# Nanobody mutations at the interface with a DUF721 domain-containing protein

The target was a DUF721 domain-containing protein from Chitinophagaceae.

Target sequence: MNSEMNMGEAMQAFLNKSKLKKGIQAQQLTEVWENMMGKTVARYTEKLQLVNHTLFISTHVAPLRHELMYQRETIMQRVNEILGADTVKEVVIR

Starting nanobody, numbered sequentially along the chain: QVQLVESGGGLVQPGGSLRLSCAASGFTFSDHYMSWVRQAPGEGFEWVSSIYVNGGKYDGDSAKGRFTTSRDDAKNTLYLQMSNLQPEDTGVYYCATWIVDSSGGLRPSWGQGTQVTVSS

All structures, and all gains, losses and neutral effects reported here, were computed rather than measured.

## Aromatic residues of the binding loops

In the model, p.Trp98Tyr made the binder adhere more strongly to the target. In CDR3, Trp98 had packed against target Val41, Pro63, Leu64 and Glu67 and hydrogen-bonded to Glu67. Tyrosine kept these contacts and added hydrogen bonds to the backbone of target Pro63 and Leu64, suggesting that a smaller, hydroxyl-bearing ring suited this partly polar site. This mutant became the reference.

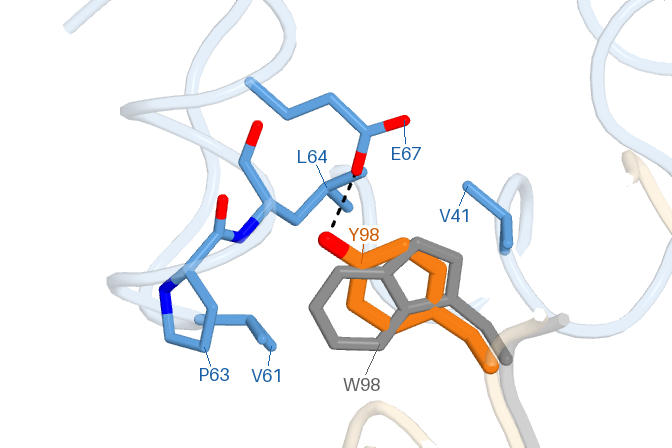
p.Trp98Tyr near target Val41, Pro63, Leu64 and Glu67, with the old side chain gray, the new one orange and target residues blue. Dashes in these pictures mark polar contacts in a single prediction; a bond that most other predictions lack is treated as absent in the text.

In the p.Tyr52Ser mutant, predicted binding was far weaker than in the reference. Tyr52 of CDR2 had rested on target Met36, Met37 and Thr74 and hydrogen-bonded to Gln71. Serine yielded no reliable pose, probably because it retained a hydroxyl but lacked the ring's reach and surface.

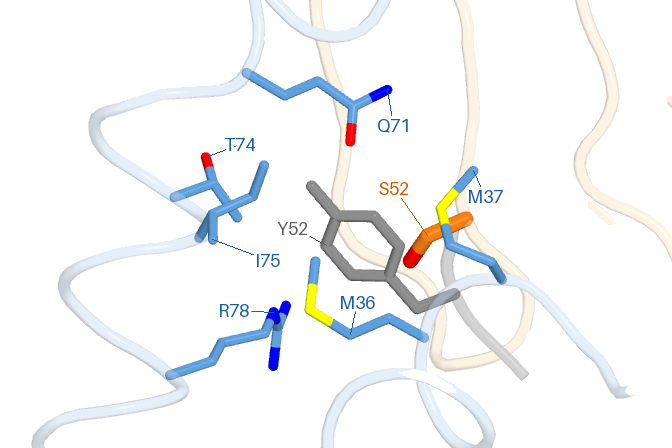
p.Tyr52Ser near target Met36, Met37, Gln71 and Thr74.

For p.Tyr33Met, computed affinity was much lower. Tyr33 of CDR1 had packed against target Met37, Glu67 and Gln71, hydrogen-bonding to the latter two. Methionine has neither ring nor hydroxyl, which may explain why the mutant could not be placed with confidence.

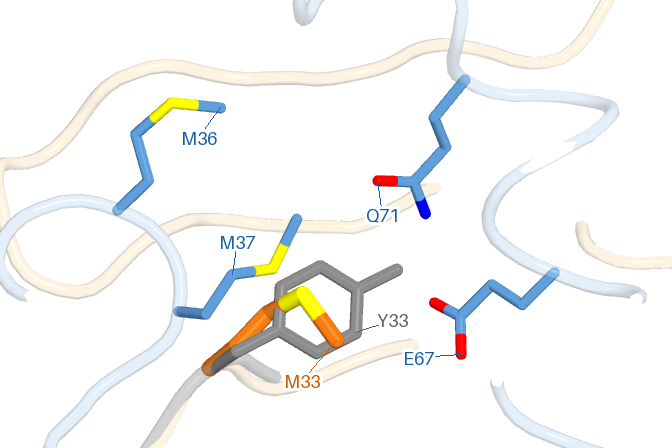
p.Tyr33Met near target Met37, Glu67 and Gln71.

p.Tyr58His was predicted to leave the binder about as tight as the reference, and was not retained. This CDR2 residue kept its packing against target Tyr70 and Gln71, while its packing on Thr74 gave way to a hydrogen bond. The exchange appeared roughly even.

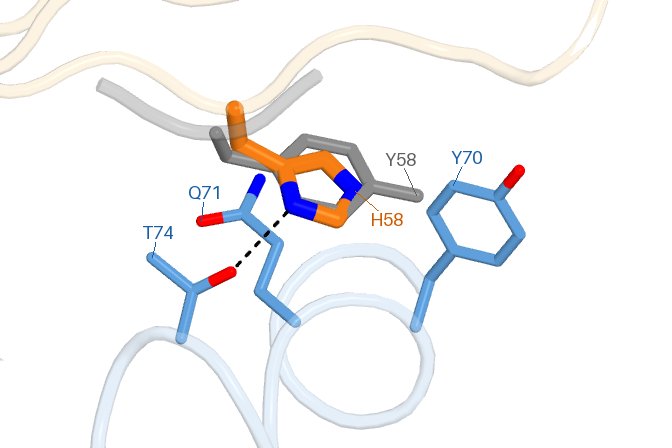
p.Tyr58His near target Tyr70, Gln71 and Thr74.

## Positions facing target Arg78 and Glu67

p.Asn54Asp appeared favorable to predicted binding. Like asparagine, aspartate at this CDR2 position packed on target Asn35 and formed a backbone-to-backbone hydrogen bond with it. It lost contact with target Met36 but gained a salt bridge to Arg78, the likely source of the improvement. The new reference was p.Asn54Asp/p.Trp98Tyr.

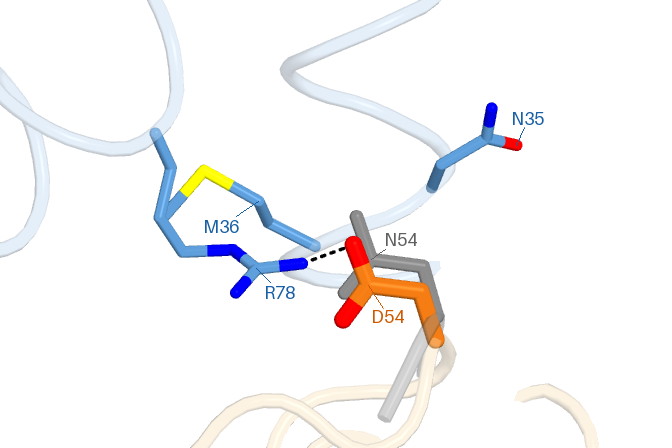
p.Asn54Asp near target Asn35, Met36 and Arg78.

Carrying p.Ser35Asn, the binder was expected to attach far less firmly. Ser35 of CDR1 had only grazed target Glu67, yet asparagine left no dependable pose. The position may have had little room for a larger side chain, although the contacts did not establish this.

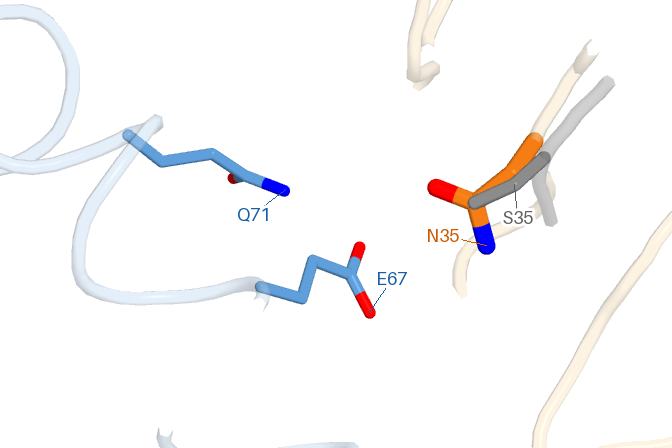
p.Ser35Asn near target Glu67 and Gln71.

Modelling indicated that p.Gly56Trp loosened the binder's hold. Gly56 of CDR2 had scarcely reached target Arg78, whereas tryptophan packed against both Arg78 and Glu81. However, binder Tyr52 lost its contact with Arg78, and binder Tyr98 its contact with target Val41. The added bulk may have disturbed more useful packing than it supplied.

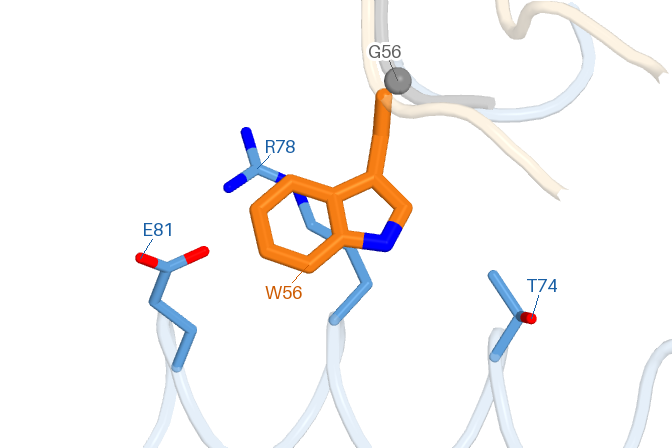
p.Gly56Trp near target Arg78 and Glu81.

With p.Tyr33Phe, the computed association was weaker than that of the reference. Phenylalanine still packed on target Met37 and Glu67 and also reached Val41 and Leu64, but the hydrogen bonds to Glu67 and Gln71 disappeared with the hydroxyl. Binder Ser35 and Trp47 gained hydrogen bonds to Glu67, and binder Ser50 to Gln71, apparently without making up the loss.

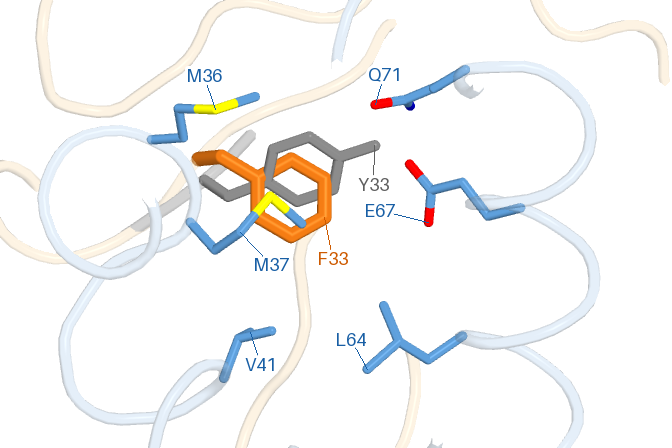
p.Tyr33Phe near target Met37, Val41, Leu64, Glu67 and Gln71.

## The CDR3 surface and the target's Glu67–Thr74 stretch

Predicted binding fell sharply with p.Leu106Ile. Leu106 of CDR3 had lain against a hydrophobic patch formed by target Val41, Tyr44 and Val61. Isoleucine exchanged Val41 for Thr40, and binder Val100 lost its packing on Tyr44. Since the two side chains are equal in size, branching closer to the backbone probably spoiled the fit.

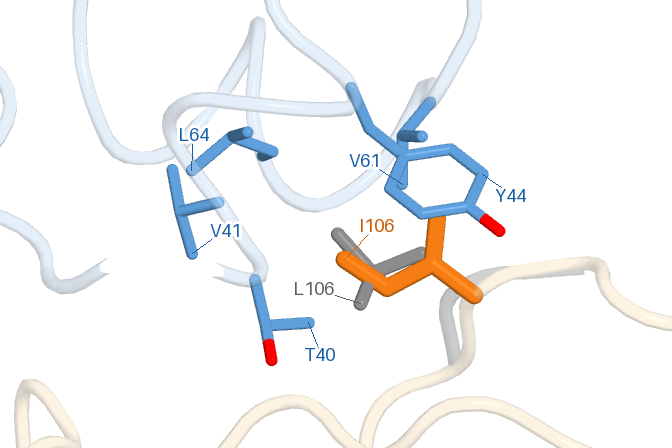
p.Leu106Ile near target Thr40, Val41, Tyr44 and Val61.

p.Tyr98Ala likely made a far looser binder, according to the prediction. Tyr98 had packed on target Val41, Leu64 and Glu67 and hydrogen-bonded to Glu67 and the Leu64 backbone. A methyl group could hardly replace these contacts, and no credible pose emerged.

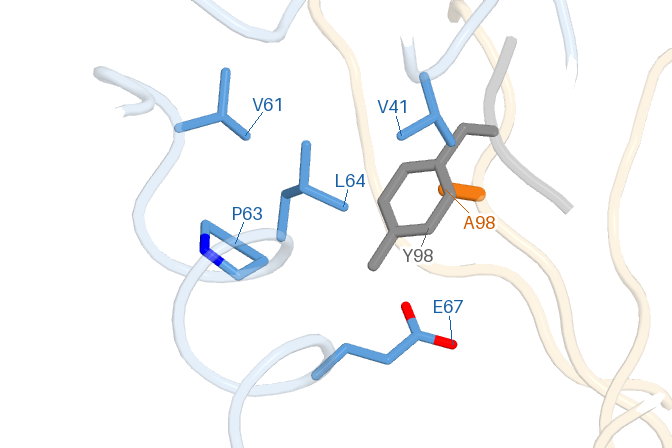
p.Tyr98Ala near target Val41, Leu64 and Glu67.

Placed in the reference, p.Tyr58Arg seemed unfavorable to modelled binding. Arginine gave up the tyrosine's packing on target Tyr70 and Gln71, instead packing on Thr74 and hydrogen-bonding to it and to the Tyr70 backbone. Binder Trp47 also lost contact with target Glu67, and binder Tyr52 with target Arg78. The long, charged side chain may have cost more nearby than its hydrogen bonds returned.

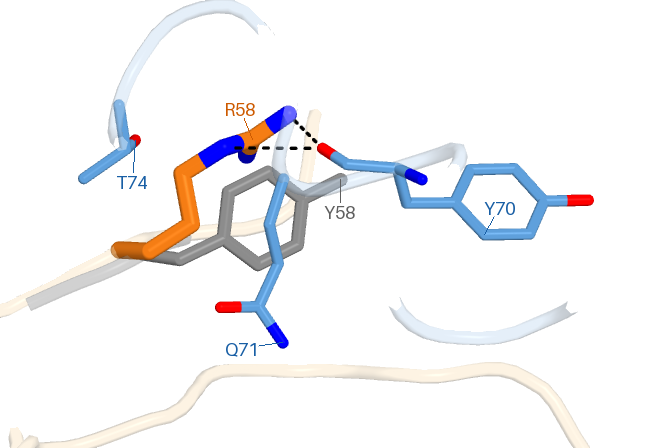
p.Tyr58Arg near target Tyr70, Gln71 and Thr74.

Bearing p.Tyr33Met, now alongside Asp54, the binder was again predicted to attach much less firmly. This time a pose was obtained, in which methionine touched only target Met37 and the tyrosine's hydrogen bonds to Glu67 and Gln71 were absent. Together with the milder loss for phenylalanine, this suggested that both ring and hydroxyl contributed.

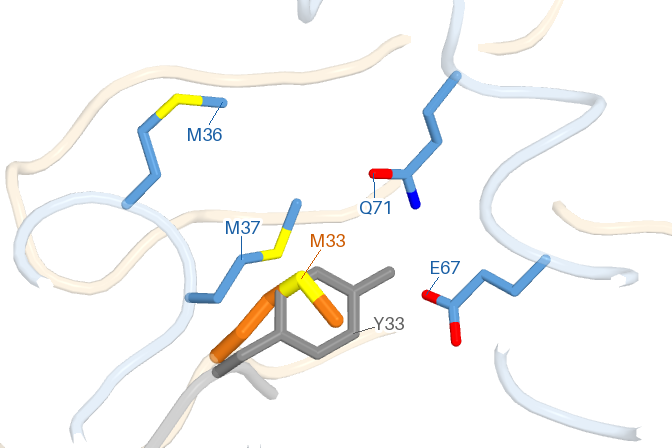
p.Tyr33Met near target Met36, Met37, Glu67 and Gln71.

In the calculation, p.Tyr98Asp greatly reduced the binder's grip. The tyrosine's packing and hydrogen bonds were replaced by a negative charge close to target Glu67. The pose shifted, and binder Tyr33 lost its hydrogen bond to target Gln71. Charge repulsion probably compounded the loss of the ring.

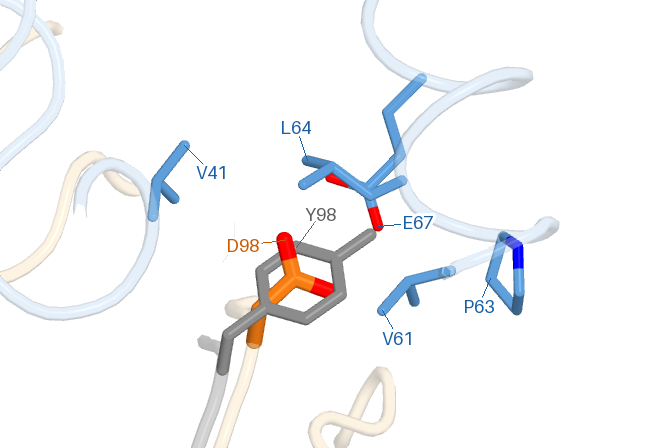
p.Tyr98Asp near target Val41, Leu64 and Glu67.

In the p.Leu106Arg mutant, the modelled interaction was much weaker than in the reference. Of the leucine's partners on the target, arginine kept Val61 and lost Val41 and Tyr44. The binder shifted, and its Gly104 backbone no longer hydrogen-bonded to Tyr44. A long, charged side chain appeared poorly matched to this hydrophobic patch.

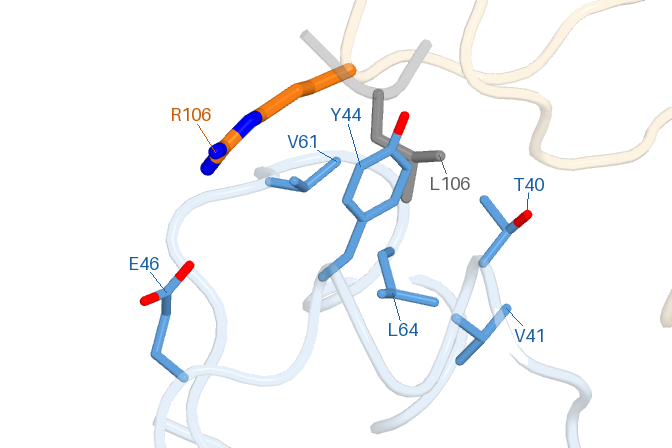
p.Leu106Arg near target Val41, Tyr44 and Val61.

For p.Tyr58Ala, predicted affinity was much higher. Alanine kept contact with target Gln71 but not Tyr70, while binder framework residue Trp47 gained packing on both and binder Ser35 hydrogen-bonded to target Glu67. Some packing by binder Tyr33, Tyr52 and Tyr98 was lost. Removing bulk may have let Trp47 settle against the target helix, which would also explain why the larger histidine and arginine had brought no gain. The mutation was carried into the reference.

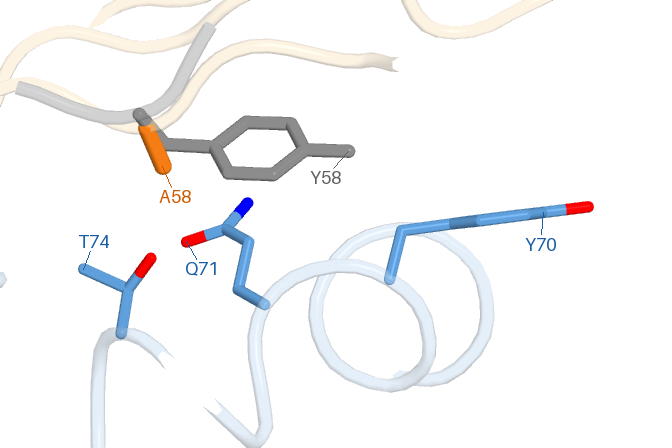
p.Tyr58Ala near target Tyr70, Gln71 and Thr74.

## CDR3 beside target Tyr44

p.Gly105Arg was predicted to make the binder neither appreciably tighter nor looser, and was not retained. Gly105 had only brushed target Tyr44, and arginine found no stable partner. The binder lost the hydrogen bond from its Gly104 backbone to Tyr44, while its Tyr33 gained a backbone-to-backbone hydrogen bond with target Met37.

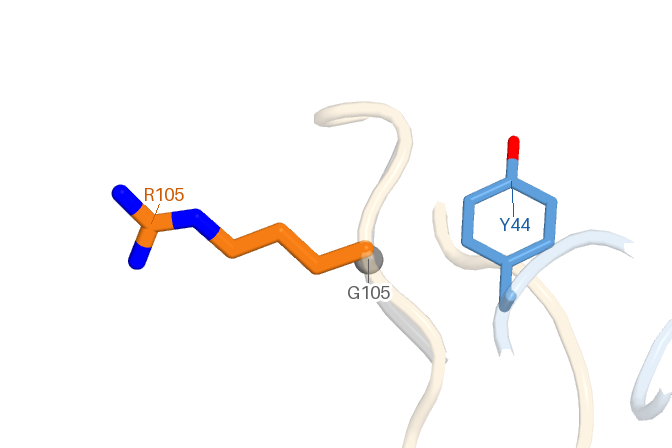
p.Gly105Arg near target Tyr44.

p.Gly105Asn seemed inconsequential for computed binding, and the reference was unchanged. Asparagine likewise made no lasting target contact, and the same bond between binder Tyr33 and target Met37 appeared. The side chain at this position seemed to contribute little to the interface.

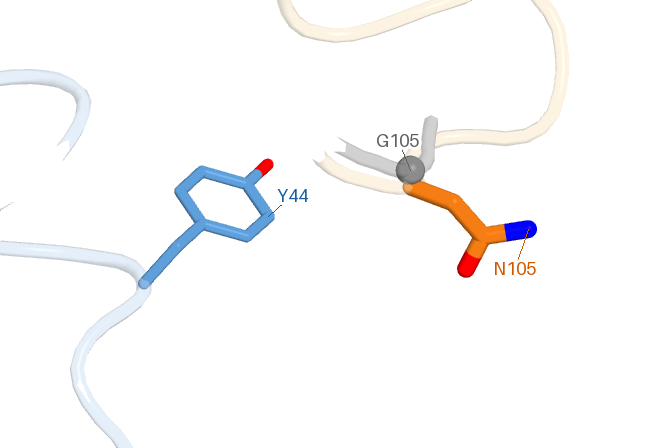
p.Gly105Asn near target Tyr44.

## The interface as a whole

The best design was p.Asn54Asp/p.Tyr58Ala/p.Trp98Tyr. It was predicted to bind far better than the starting nanobody, and its interface was modelled with confidence.

Final sequence: QVQLVESGGGLVQPGGSLRLSCAASGFTFSDHYMSWVRQAPGEGFEWVSSIYVDGGKADGDSAKGRFTTSRDDAKNTLYLQMSNLQPEDTGVYYCATYIVDSSGGLRPSWGQGTQVTVSS

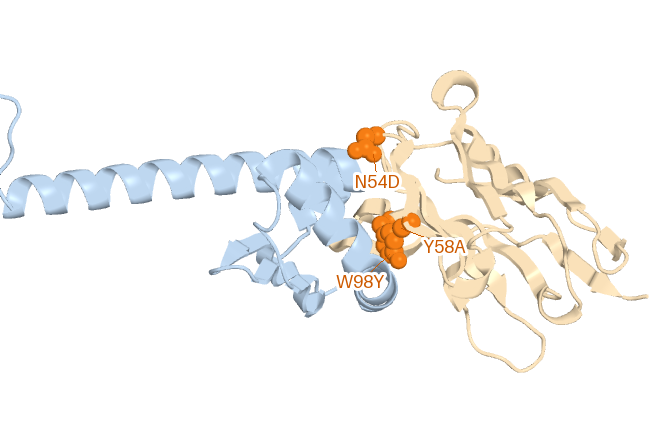
The final complex, with the target pale blue, the binder pale orange and the side chains that differ from the start shown as orange spheres.

The predictions favored a binder anchored by tyrosines that combined packing with hydrogen bonding: Tyr33 at target Met37, Glu67 and Gln71; Tyr52 at target Met36, Met37, Gln71 and Thr74; and Tyr98 at target Pro63, Leu64 and Glu67. They also favored leucine at binder position 106 against target Val41, Tyr44 and Val61, and aspartate at 54 opposite target Arg78. Small residues were preferred at 35, 56 and 58, the last apparently leaving room for binder Trp47 to meet target Tyr70 and Gln71. Position 105 tolerated both polar replacements tested.

The predictions argued against removing any anchoring ring or the hydroxyl at 33, placing an acidic residue at 98 beside target Glu67, and introducing charge or different branching at 106. Added bulk at 35 or 56 and arginine at 58 were also disfavored, even where the new side chain made contacts of its own.